# Nanobody variants against a plasmid stabilization protein

The target is a plasmid stabilization protein from Chitinophagaceae: MGFQVLIKQEAHEDALAAYNYYEEKQAGLGERFLESLLNRYRQLSENPMANGFIAEDPLGVLRDVRLKRYPYVVVYEIIDQEVIVYAVHNTYRNPQNKLRKV

The starting binder is a nanobody, numbered sequentially rather than by an antibody scheme: QVQLQESGGGLVQAGGSLRLSCAASGSISSTKFMGWYRQAPGKEREFVAAILREGITLYADSVKGRFTISRDNAKNTVYLQMNSLKPEDTAVYYCAVIRFLTLEADYWGQGTQVTVSS

Structure prediction before any mutation:
Amino acid sequence: MGFQVLIKQEAHEDALAAYNYYEEKQAGLGERFLESLLNRYRQLSENPMANGFIAEDPLGVLRDVRLKRYPYVVVYEIIDQEVIVYAVHNTYRNPQNKLRKV
Amino acid sequence: QVQLQESGGGLVQAGGSLRLSCAASGSISSTKFMGWYRQAPGKEREFVAAILREGITLYADSVKGRFTISRDNAKNTVYLQMNSLKPEDTAVYYCAVIRFLTLEADYWGQGTQVTVSS
Repeated sequence: MGFQVLIKQEAHEDALAAYNYYEEKQAGLGERFLESLLNRYRQLSENPMANGFIAEDPLGVLRDVRLKRYPYVVVYEIIDQEVIVYAVHNTYRNPQNKLRKV
Repeated sequence: QVQLQESGGGLVQAGGSLRLSCAASGSISSTKFMGWYRQAPGKEREFVAAILREGITLYADSVKGRFTISRDNAKNTVYLQMNSLKPEDTAVYYCAVIRFLTLEADYWGQGTQVTVSS
């Protein structure tokens, strides 16, 4: 029995912005970003506990996982049998932005 | 080519529940949602909810907590369970095959009417 992954609208908007950025750089590059993102979402549905907590999270509930080949992390929380995805954060940006849900 | 057939619409009192179904024929890419849009009279179609083959979901803020989307991959069918219905939910509900990030629909169903009376 897997976990139900629910993407918050703000996280979806993060991902769309990243996709558009890469497509503007080169046609098809956004599609590769999308494939990397979906692979991580699938892994979260199978074993979201495999990834560590964000050390800077004052509530101690947020985790992240890095995309393969892209400087982005998926920021999420596990609640019961759900994985709530809050952000798709660019790791070259200020890491405090990973915690914007609070 | 994909064909979508909705069912389950109808009239229901406010606070009630209704379950929509959408059966798809044909192959749908793993990077596309199946999901629902709705259109109230005089308004533009608006996104409601979507689900990927793996069960990853996205909901519009206006329906989160009240609506649940699910998928039976063996039947190539998605369901929308609508609870705590309000008159504002009155609309034609369209099943769609939806691009993951842009939310643009590639294919539409014919629509099914949902009417919520006060």

All structures and binding outcomes here are computed predictions, not measurements.

## p.Phe100Leu

Where does p.Phe100Leu stand in predicted binding relative to the template, the best design so far? It falls behind, so the starting design remains the template.

In the binder's CDR3 loop, Phe100 rests against target Ile7, Leu34, Leu38 and Tyr41, while its backbone hydrogen-bonds to target His12. With leucine, the complex cannot be modelled reliably, so the new contacts are unknown. This hydrophobic patch may need the breadth of an aromatic ring.

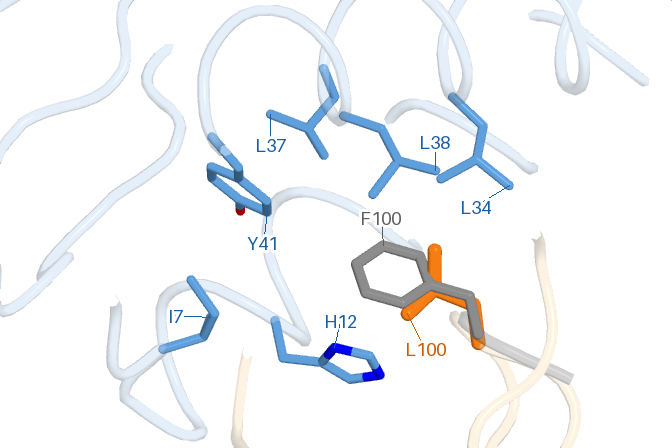
The p.Phe100Leu edit near target Ile7, Leu34, Leu38 and Tyr41, with the old side chain gray, the new one orange and target residues blue. Each close-up shows one of several predicted models, with close polar atoms joined by dashes; the text goes by what most predictions agree on, which may be fewer bonds.

## p.Thr31Tyr

Is p.Thr31Tyr tolerated without loss of predicted affinity? No, the model expects weaker binding, and the template stays.

Binder Thr31, in CDR1, lies against Leu38 on a target helix. The tyrosine variant yields no trustworthy binding arrangement. A large ring may crowd this spot, though there are no contacts to confirm it.

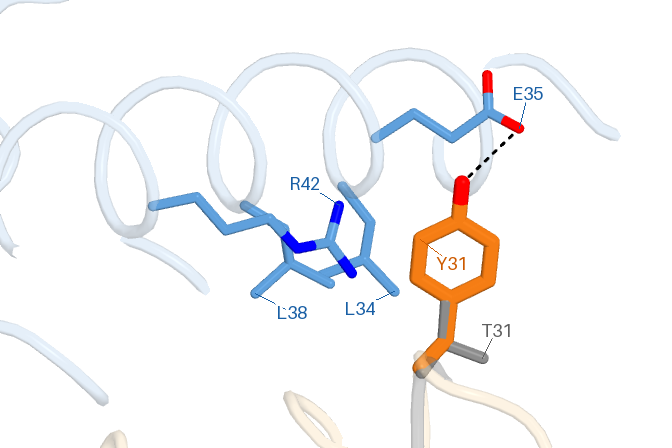
The p.Thr31Tyr edit beside target Leu34, Glu35, Leu38 and Arg42.

## p.Thr57Ile

How does p.Thr57Ile change predicted binding? It boosts it greatly, and this variant becomes the template.

Binder Thr57, in CDR2, pairs backbone to backbone with Val5 and Ile7 of a target strand, and its hydroxyl also bonds to the Val5 backbone. Isoleucine gives up the hydroxyl bond, keeps the pairing and adds side-chain contact with target Gln4 and Leu6. Being branched near the backbone, it suits a strand, and its greasier surface probably covers Leu6 better.

Elsewhere, binder Gly55 joins the pairing at target Val5, the backbone of binder Ser30 bonds to target Arg42, and binder Asp61 meets target Gln9. Binder Phe100 loses its bond to target His12.

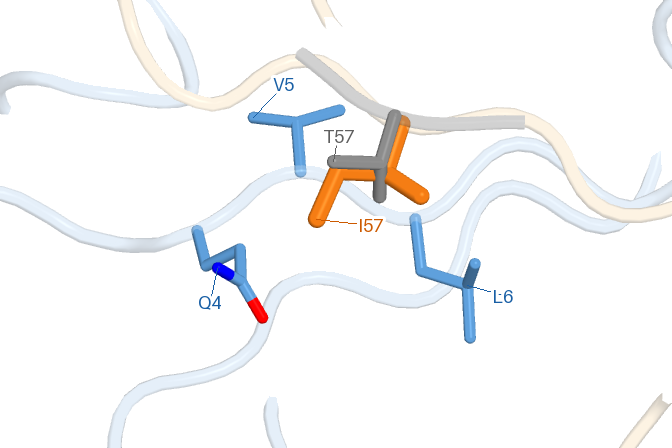
The p.Thr57Ile edit beside target Gln4, Val5 and Leu6.

## p.Tyr59Lys

Where does p.Tyr59Lys stand against the template in modelled binding? It is far behind and is dropped.

Tyr59, in the binder's CDR2, leans on target Leu6, which lysine only grazes. Contacts from binder Asp61 to target Gln9 and from binder Leu101 to target Leu37 also disappear. A flexible, charged chain seems a poor substitute for a flat ring against leucine, and the positive charge of target Lys8 may add to the cost.

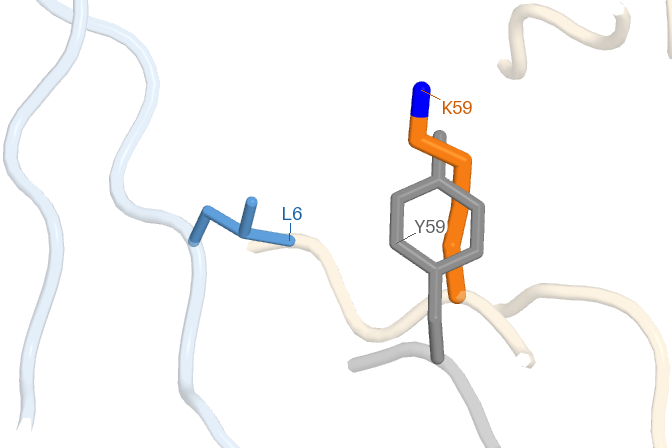
The p.Tyr59Lys edit beside target Leu6.

## p.Tyr59Val

Does predicted affinity survive p.Tyr59Val intact? No, it declines, and the template keeps Tyr59.

Valine loses the tyrosine's contact with target Leu6 and merely brushes target Ile7. Binder Gly55 stops pairing with target Val5, while binder Leu101 and Thr102 lose target Leu37 and Tyr19, respectively. Hydrophobic character alone appears insufficient without the ring's reach.

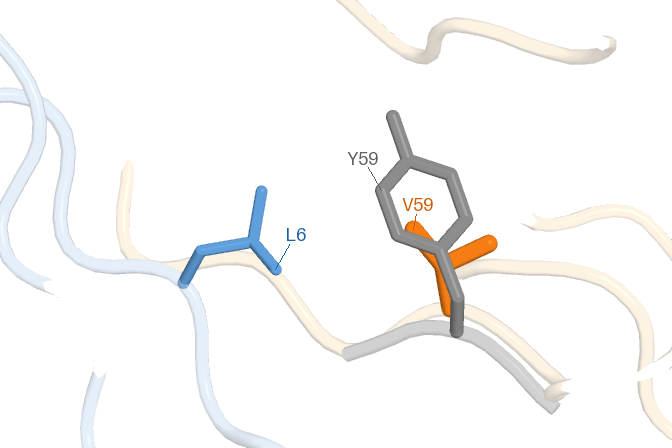
The p.Tyr59Val edit near target Leu6.

## p.Tyr59Glu

What is p.Tyr59Glu expected to do to binding? It erodes it, so the template is unchanged.

Glutamate still lies against target Leu6, yet the binder loses the same Gly55, Leu101 and Thr102 contacts as with valine. Reaching Leu6 is apparently not enough. Taken together, the substitutions suggest that a broad, uncharged ring here helps seat the whole binder.

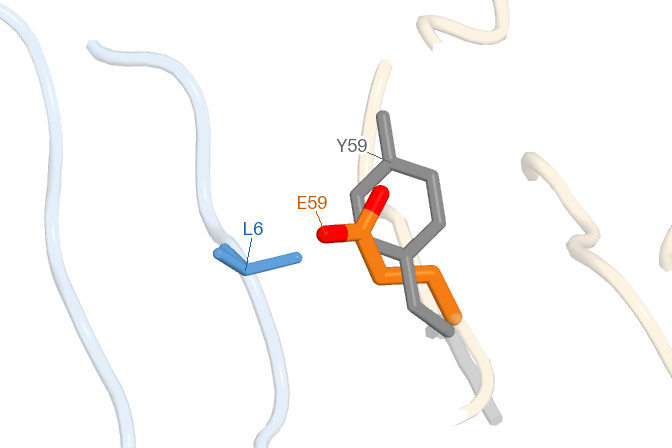
The p.Tyr59Glu edit beside target Leu6.

## p.Thr31Asn

How does p.Thr31Asn compare with the template in predicted binding? It comes out ahead and becomes the template, which now carries Asn31 and Ile57.

Where the binder's threonine rests on target Leu38, asparagine makes only glancing contact with Leu38 and Arg42. These contacts do not explain the gain. A compact polar group may suit this spot near a charged residue, which would also fit the poorer prediction for bulky tyrosine.

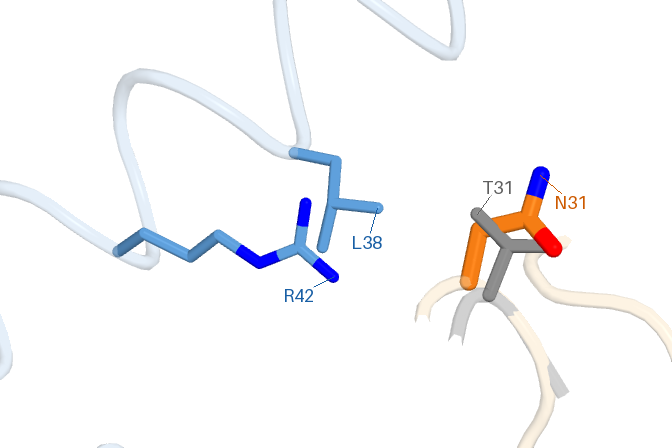
The p.Thr31Asn edit beside target Leu38 and Arg42.

## p.Leu58Val

Can the binder take p.Leu58Val without losing predicted affinity? No, the loss is large, and Leu58 stays.

Binder Leu58, in CDR2, touches both Ile7 on the target's strand and His12 on the following helix. Valine keeps Ile7 but loses His12. Both side chains are hydrophobic, so leucine's extra length, which bridges strand and helix, is the likely advantage.

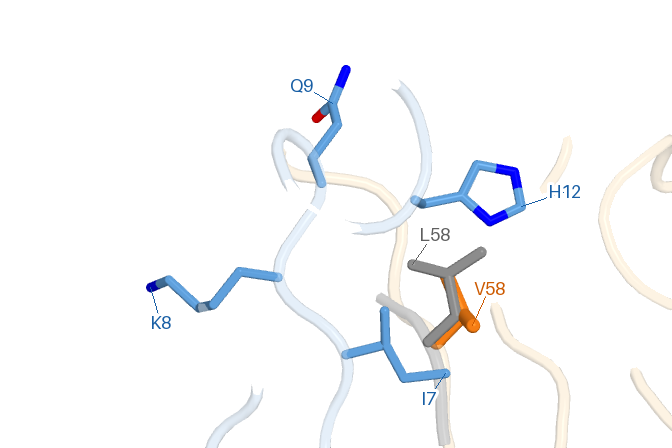
The p.Leu58Val edit beside target Ile7, Lys8, Gln9 and His12.

## p.Lys32Arg

How does p.Lys32Arg affect computed binding? It leaves it about as it is, and the template keeps lysine.

Neither side chain at this CDR1 position of the binder makes lasting contact with the target. The positive charge is also preserved, so the target presumably sees little difference.

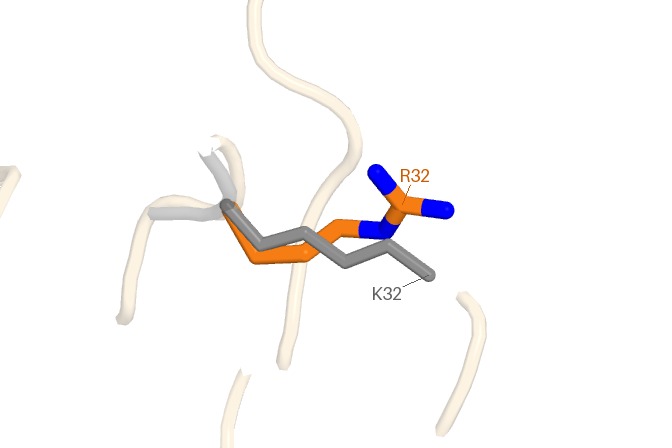
The p.Lys32Arg edit, with no target residue close enough to be drawn.

## p.Leu101Val

Where does p.Leu101Val stand relative to the template in predicted binding? It is roughly level and is not carried forward.

Binder Leu101, in CDR3, sits against target His12, Ala15, Tyr19 and Leu34, with its backbone bonded to His12. Valine retains all of this and adds target Leu16, while binder Asn31 gains a hydrogen bond to target Arg42. The additions bring no clear benefit, and this helical surface seems to accept either aliphatic side chain.

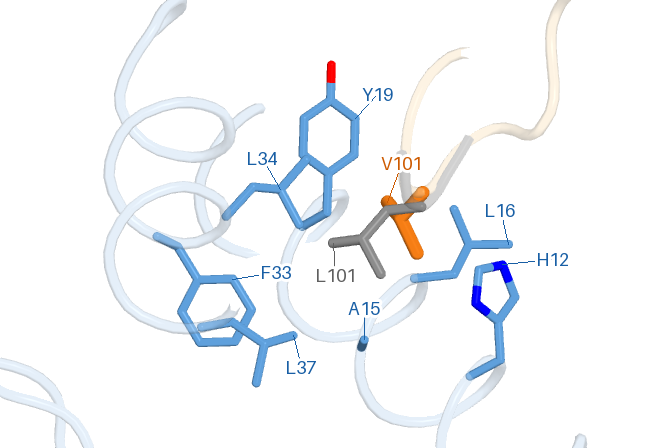
The p.Leu101Val edit among target His12, Ala15, Leu16, Tyr19 and Leu34.

## p.Phe33Tyr

Is p.Phe33Tyr tolerated without loss of predicted affinity? Yes, and the prediction even improves, so Tyr33 joins Asn31 and Ile57 in the template.

Binder Phe33, in CDR1, has no persistent contact with the target. Tyrosine reaches just far enough to skim target Ile7, while the backbone of binder Leu101 loses its bond to target His12. So faint a contact hardly explains the gain. The ring and its added hydroxyl may help position the neighbouring loops.

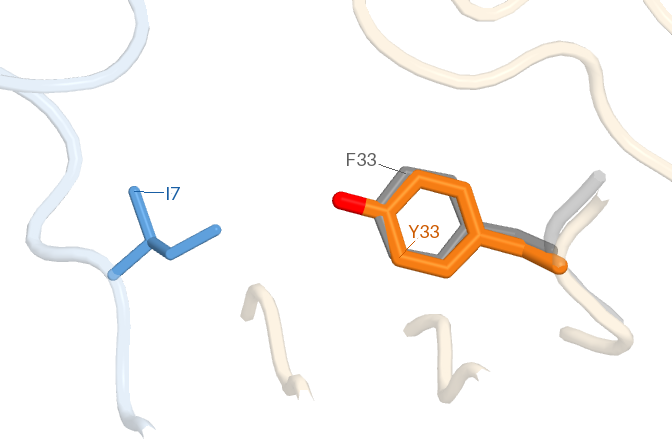
The p.Phe33Tyr edit near target Ile7.

## p.Phe100Tyr

What does p.Phe100Tyr do to modelled binding? It erodes it severely, and the template keeps Phe100.

In the template, this CDR3 ring nestles among target Leu34, Leu37, Leu38 and Tyr41. Tyrosine holds only Leu34. Binder Leu101 regains its contact and backbone bond with target His12, but binder Ser30, Glu54 and Ile56 each lose an interaction with target Arg42. The hydroxyl probably fits badly in these oily surroundings and displaces the ring. Alongside the leucine result, this suggests a site that prefers a large, wholly nonpolar side chain.

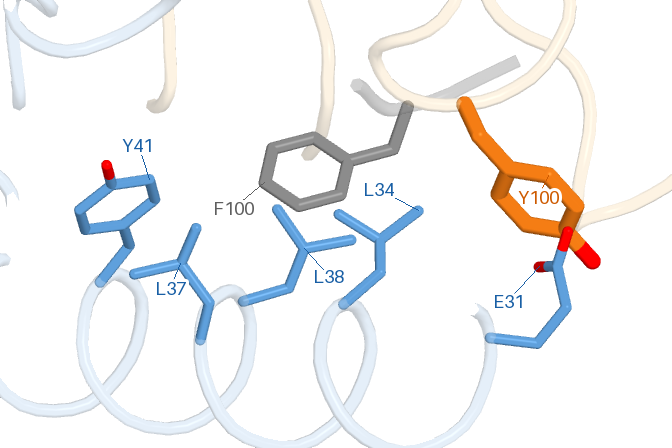
The p.Phe100Tyr edit near target Leu34, Leu37, Leu38 and Tyr41.

## p.Glu54Asp

How does p.Glu54Asp measure up to the template in predicted binding? The two are about level, and Glu54 stays.

Binder Glu54, in CDR2, lies against target Arg42 and forms a salt bridge with it. Aspartate preserves both interactions despite being shorter, perhaps because arginine's long, flexible side chain can adjust to either acid.

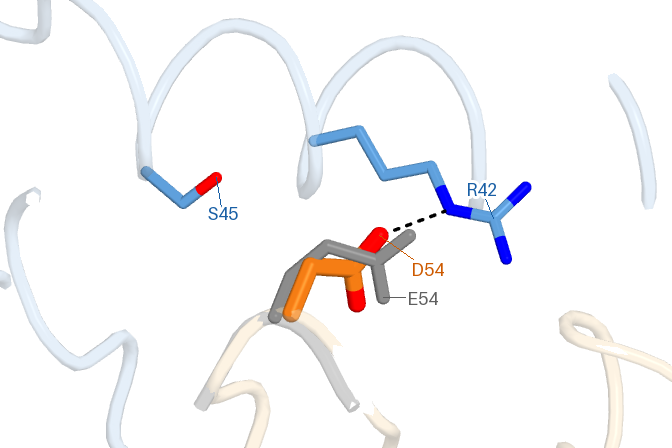
The p.Glu54Asp edit beside target Arg42 and Ser45.

## p.Ile56Val

Does predicted affinity hold up under p.Ile56Val? Yes, it is essentially unchanged, and the template retains Ile56.

This CDR2 isoleucine of the binder touches target Val5, Ile7, Tyr41 and Arg42. Valine loses only Arg42, which gains a hydrogen bond from binder Ser30. The hydrophobic contacts linking the target's strand and helix survive, and they may be what matters most here.

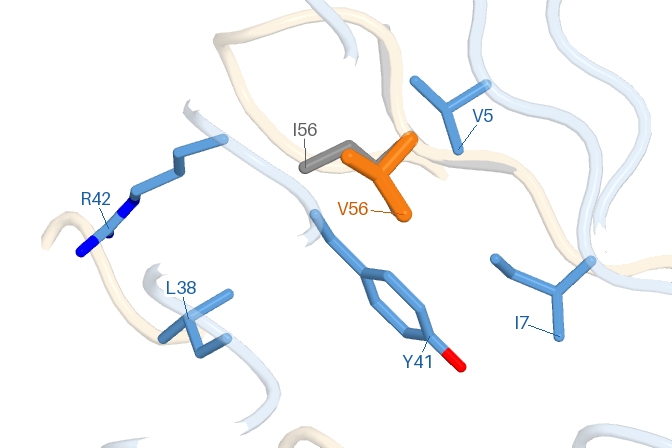
The p.Ile56Val edit among target Val5, Ile7, Tyr41 and Arg42.

## p.Leu103Gly

How is p.Leu103Gly expected to change binding? It weakens it sharply, so the edit is discarded.

Binder Leu103, in CDR3, lies against target His12, and glycine has no side chain to do so. Binder Asp61 also loses target Gln9, and a restored backbone bond from binder Leu101 to His12 does not compensate. Uncovering the histidine ring and making the loop more flexible could both contribute.

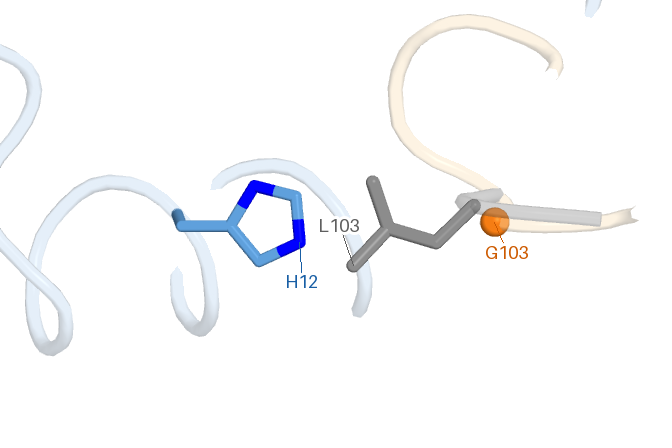
The p.Leu103Gly edit beside target His12.

## p.Tyr33Gly

Where does p.Tyr33Gly stand against the template in computed binding? It falls behind, and Tyr33 stays.

Glycine removes the binder's light touch on target Ile7. Further away, binder Phe100 loses target Leu34 and Leu37, and binder Ile56 loses target Arg42, although binder Leu101 again bonds to target His12. These changes suggest that the ring at position 33 supports the residues that do the gripping.

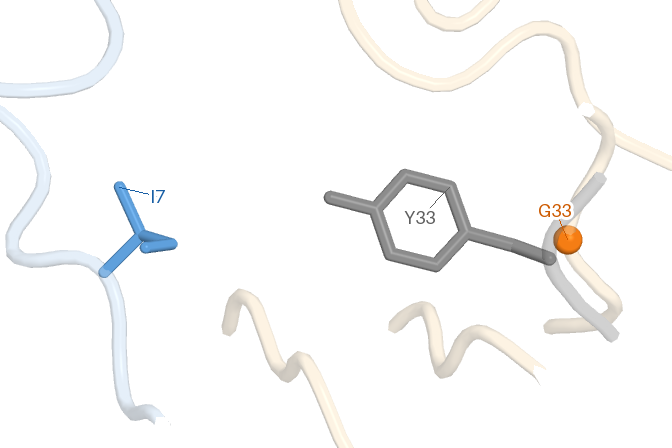
The p.Tyr33Gly edit near target Ile7.

## p.Ile57Pro

Is p.Ile57Pro tolerated without loss of predicted affinity? No, the expected loss is large, and the template stands.

Binder Ile57 contacts target Gln4 and Leu6 and pairs its backbone with target Val5 and Ile7. With proline, the model finds no dependable placement for the binder. Proline lacks a backbone amide hydrogen and constrains the chain, so it probably disrupts the pairing that both threonine and isoleucine allow.

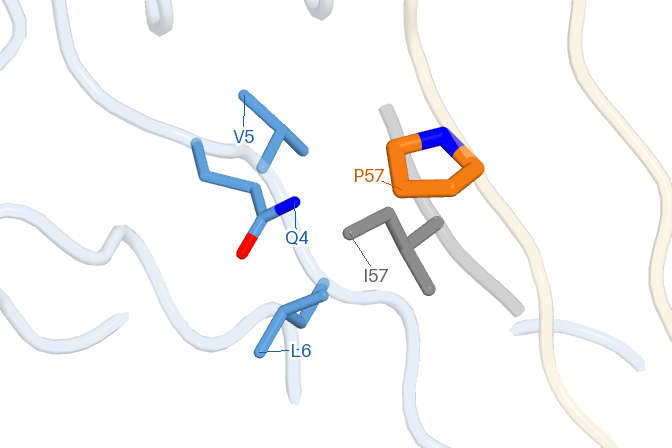
The p.Ile57Pro edit beside target Gln4, Val5 and Leu6.

## What this target wants from a binder

The best design carries p.Thr31Asn, p.Phe33Tyr and p.Thr57Ile. It is predicted to bind far better than the starting design, and its interface is modelled with confidence.

Its sequence is: QVQLQESGGGLVQAGGSLRLSCAASGSISSNKYMGWYRQAPGKEREFVAAILREGIILYADSVKGRFTISRDNAKNTVYLQMNSLKPEDTAVYYCAVIRFLTLEADYWGQGTQVTVSS

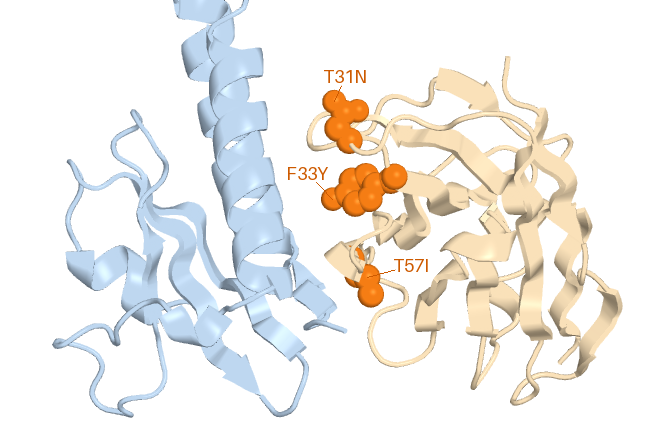
The whole final complex, with the target pale blue, the binder pale orange and the side chains that differ from the start as orange spheres.

The predictions favor a CDR2 that pairs with the target's strand, using the backbones of binder Gly55 and Ile57 against target Val5 and Ile7. Around this pairing, they favor isoleucine at binder position 57 and tyrosine at 59 to cover target Leu6, and leucine at 58 to reach target His12. Isoleucine or valine serves at 56, and either acid at 54 can meet target Arg42.

On the target's helices, they favor binder Phe100 against Leu34, Leu37, Leu38 and Tyr41, leucine or valine at binder position 101 against Ala15, Leu16 and Tyr19, and binder Leu103 over His12. In CDR1, Asn31 and Tyr33 are preferred despite little direct contact.

The predictions argue against proline at binder position 57, a shorter side chain at 58, and lysine, valine or glutamate at 59. They also disfavor leucine or tyrosine at 100, tyrosine at 31, and glycine at 33 or 103.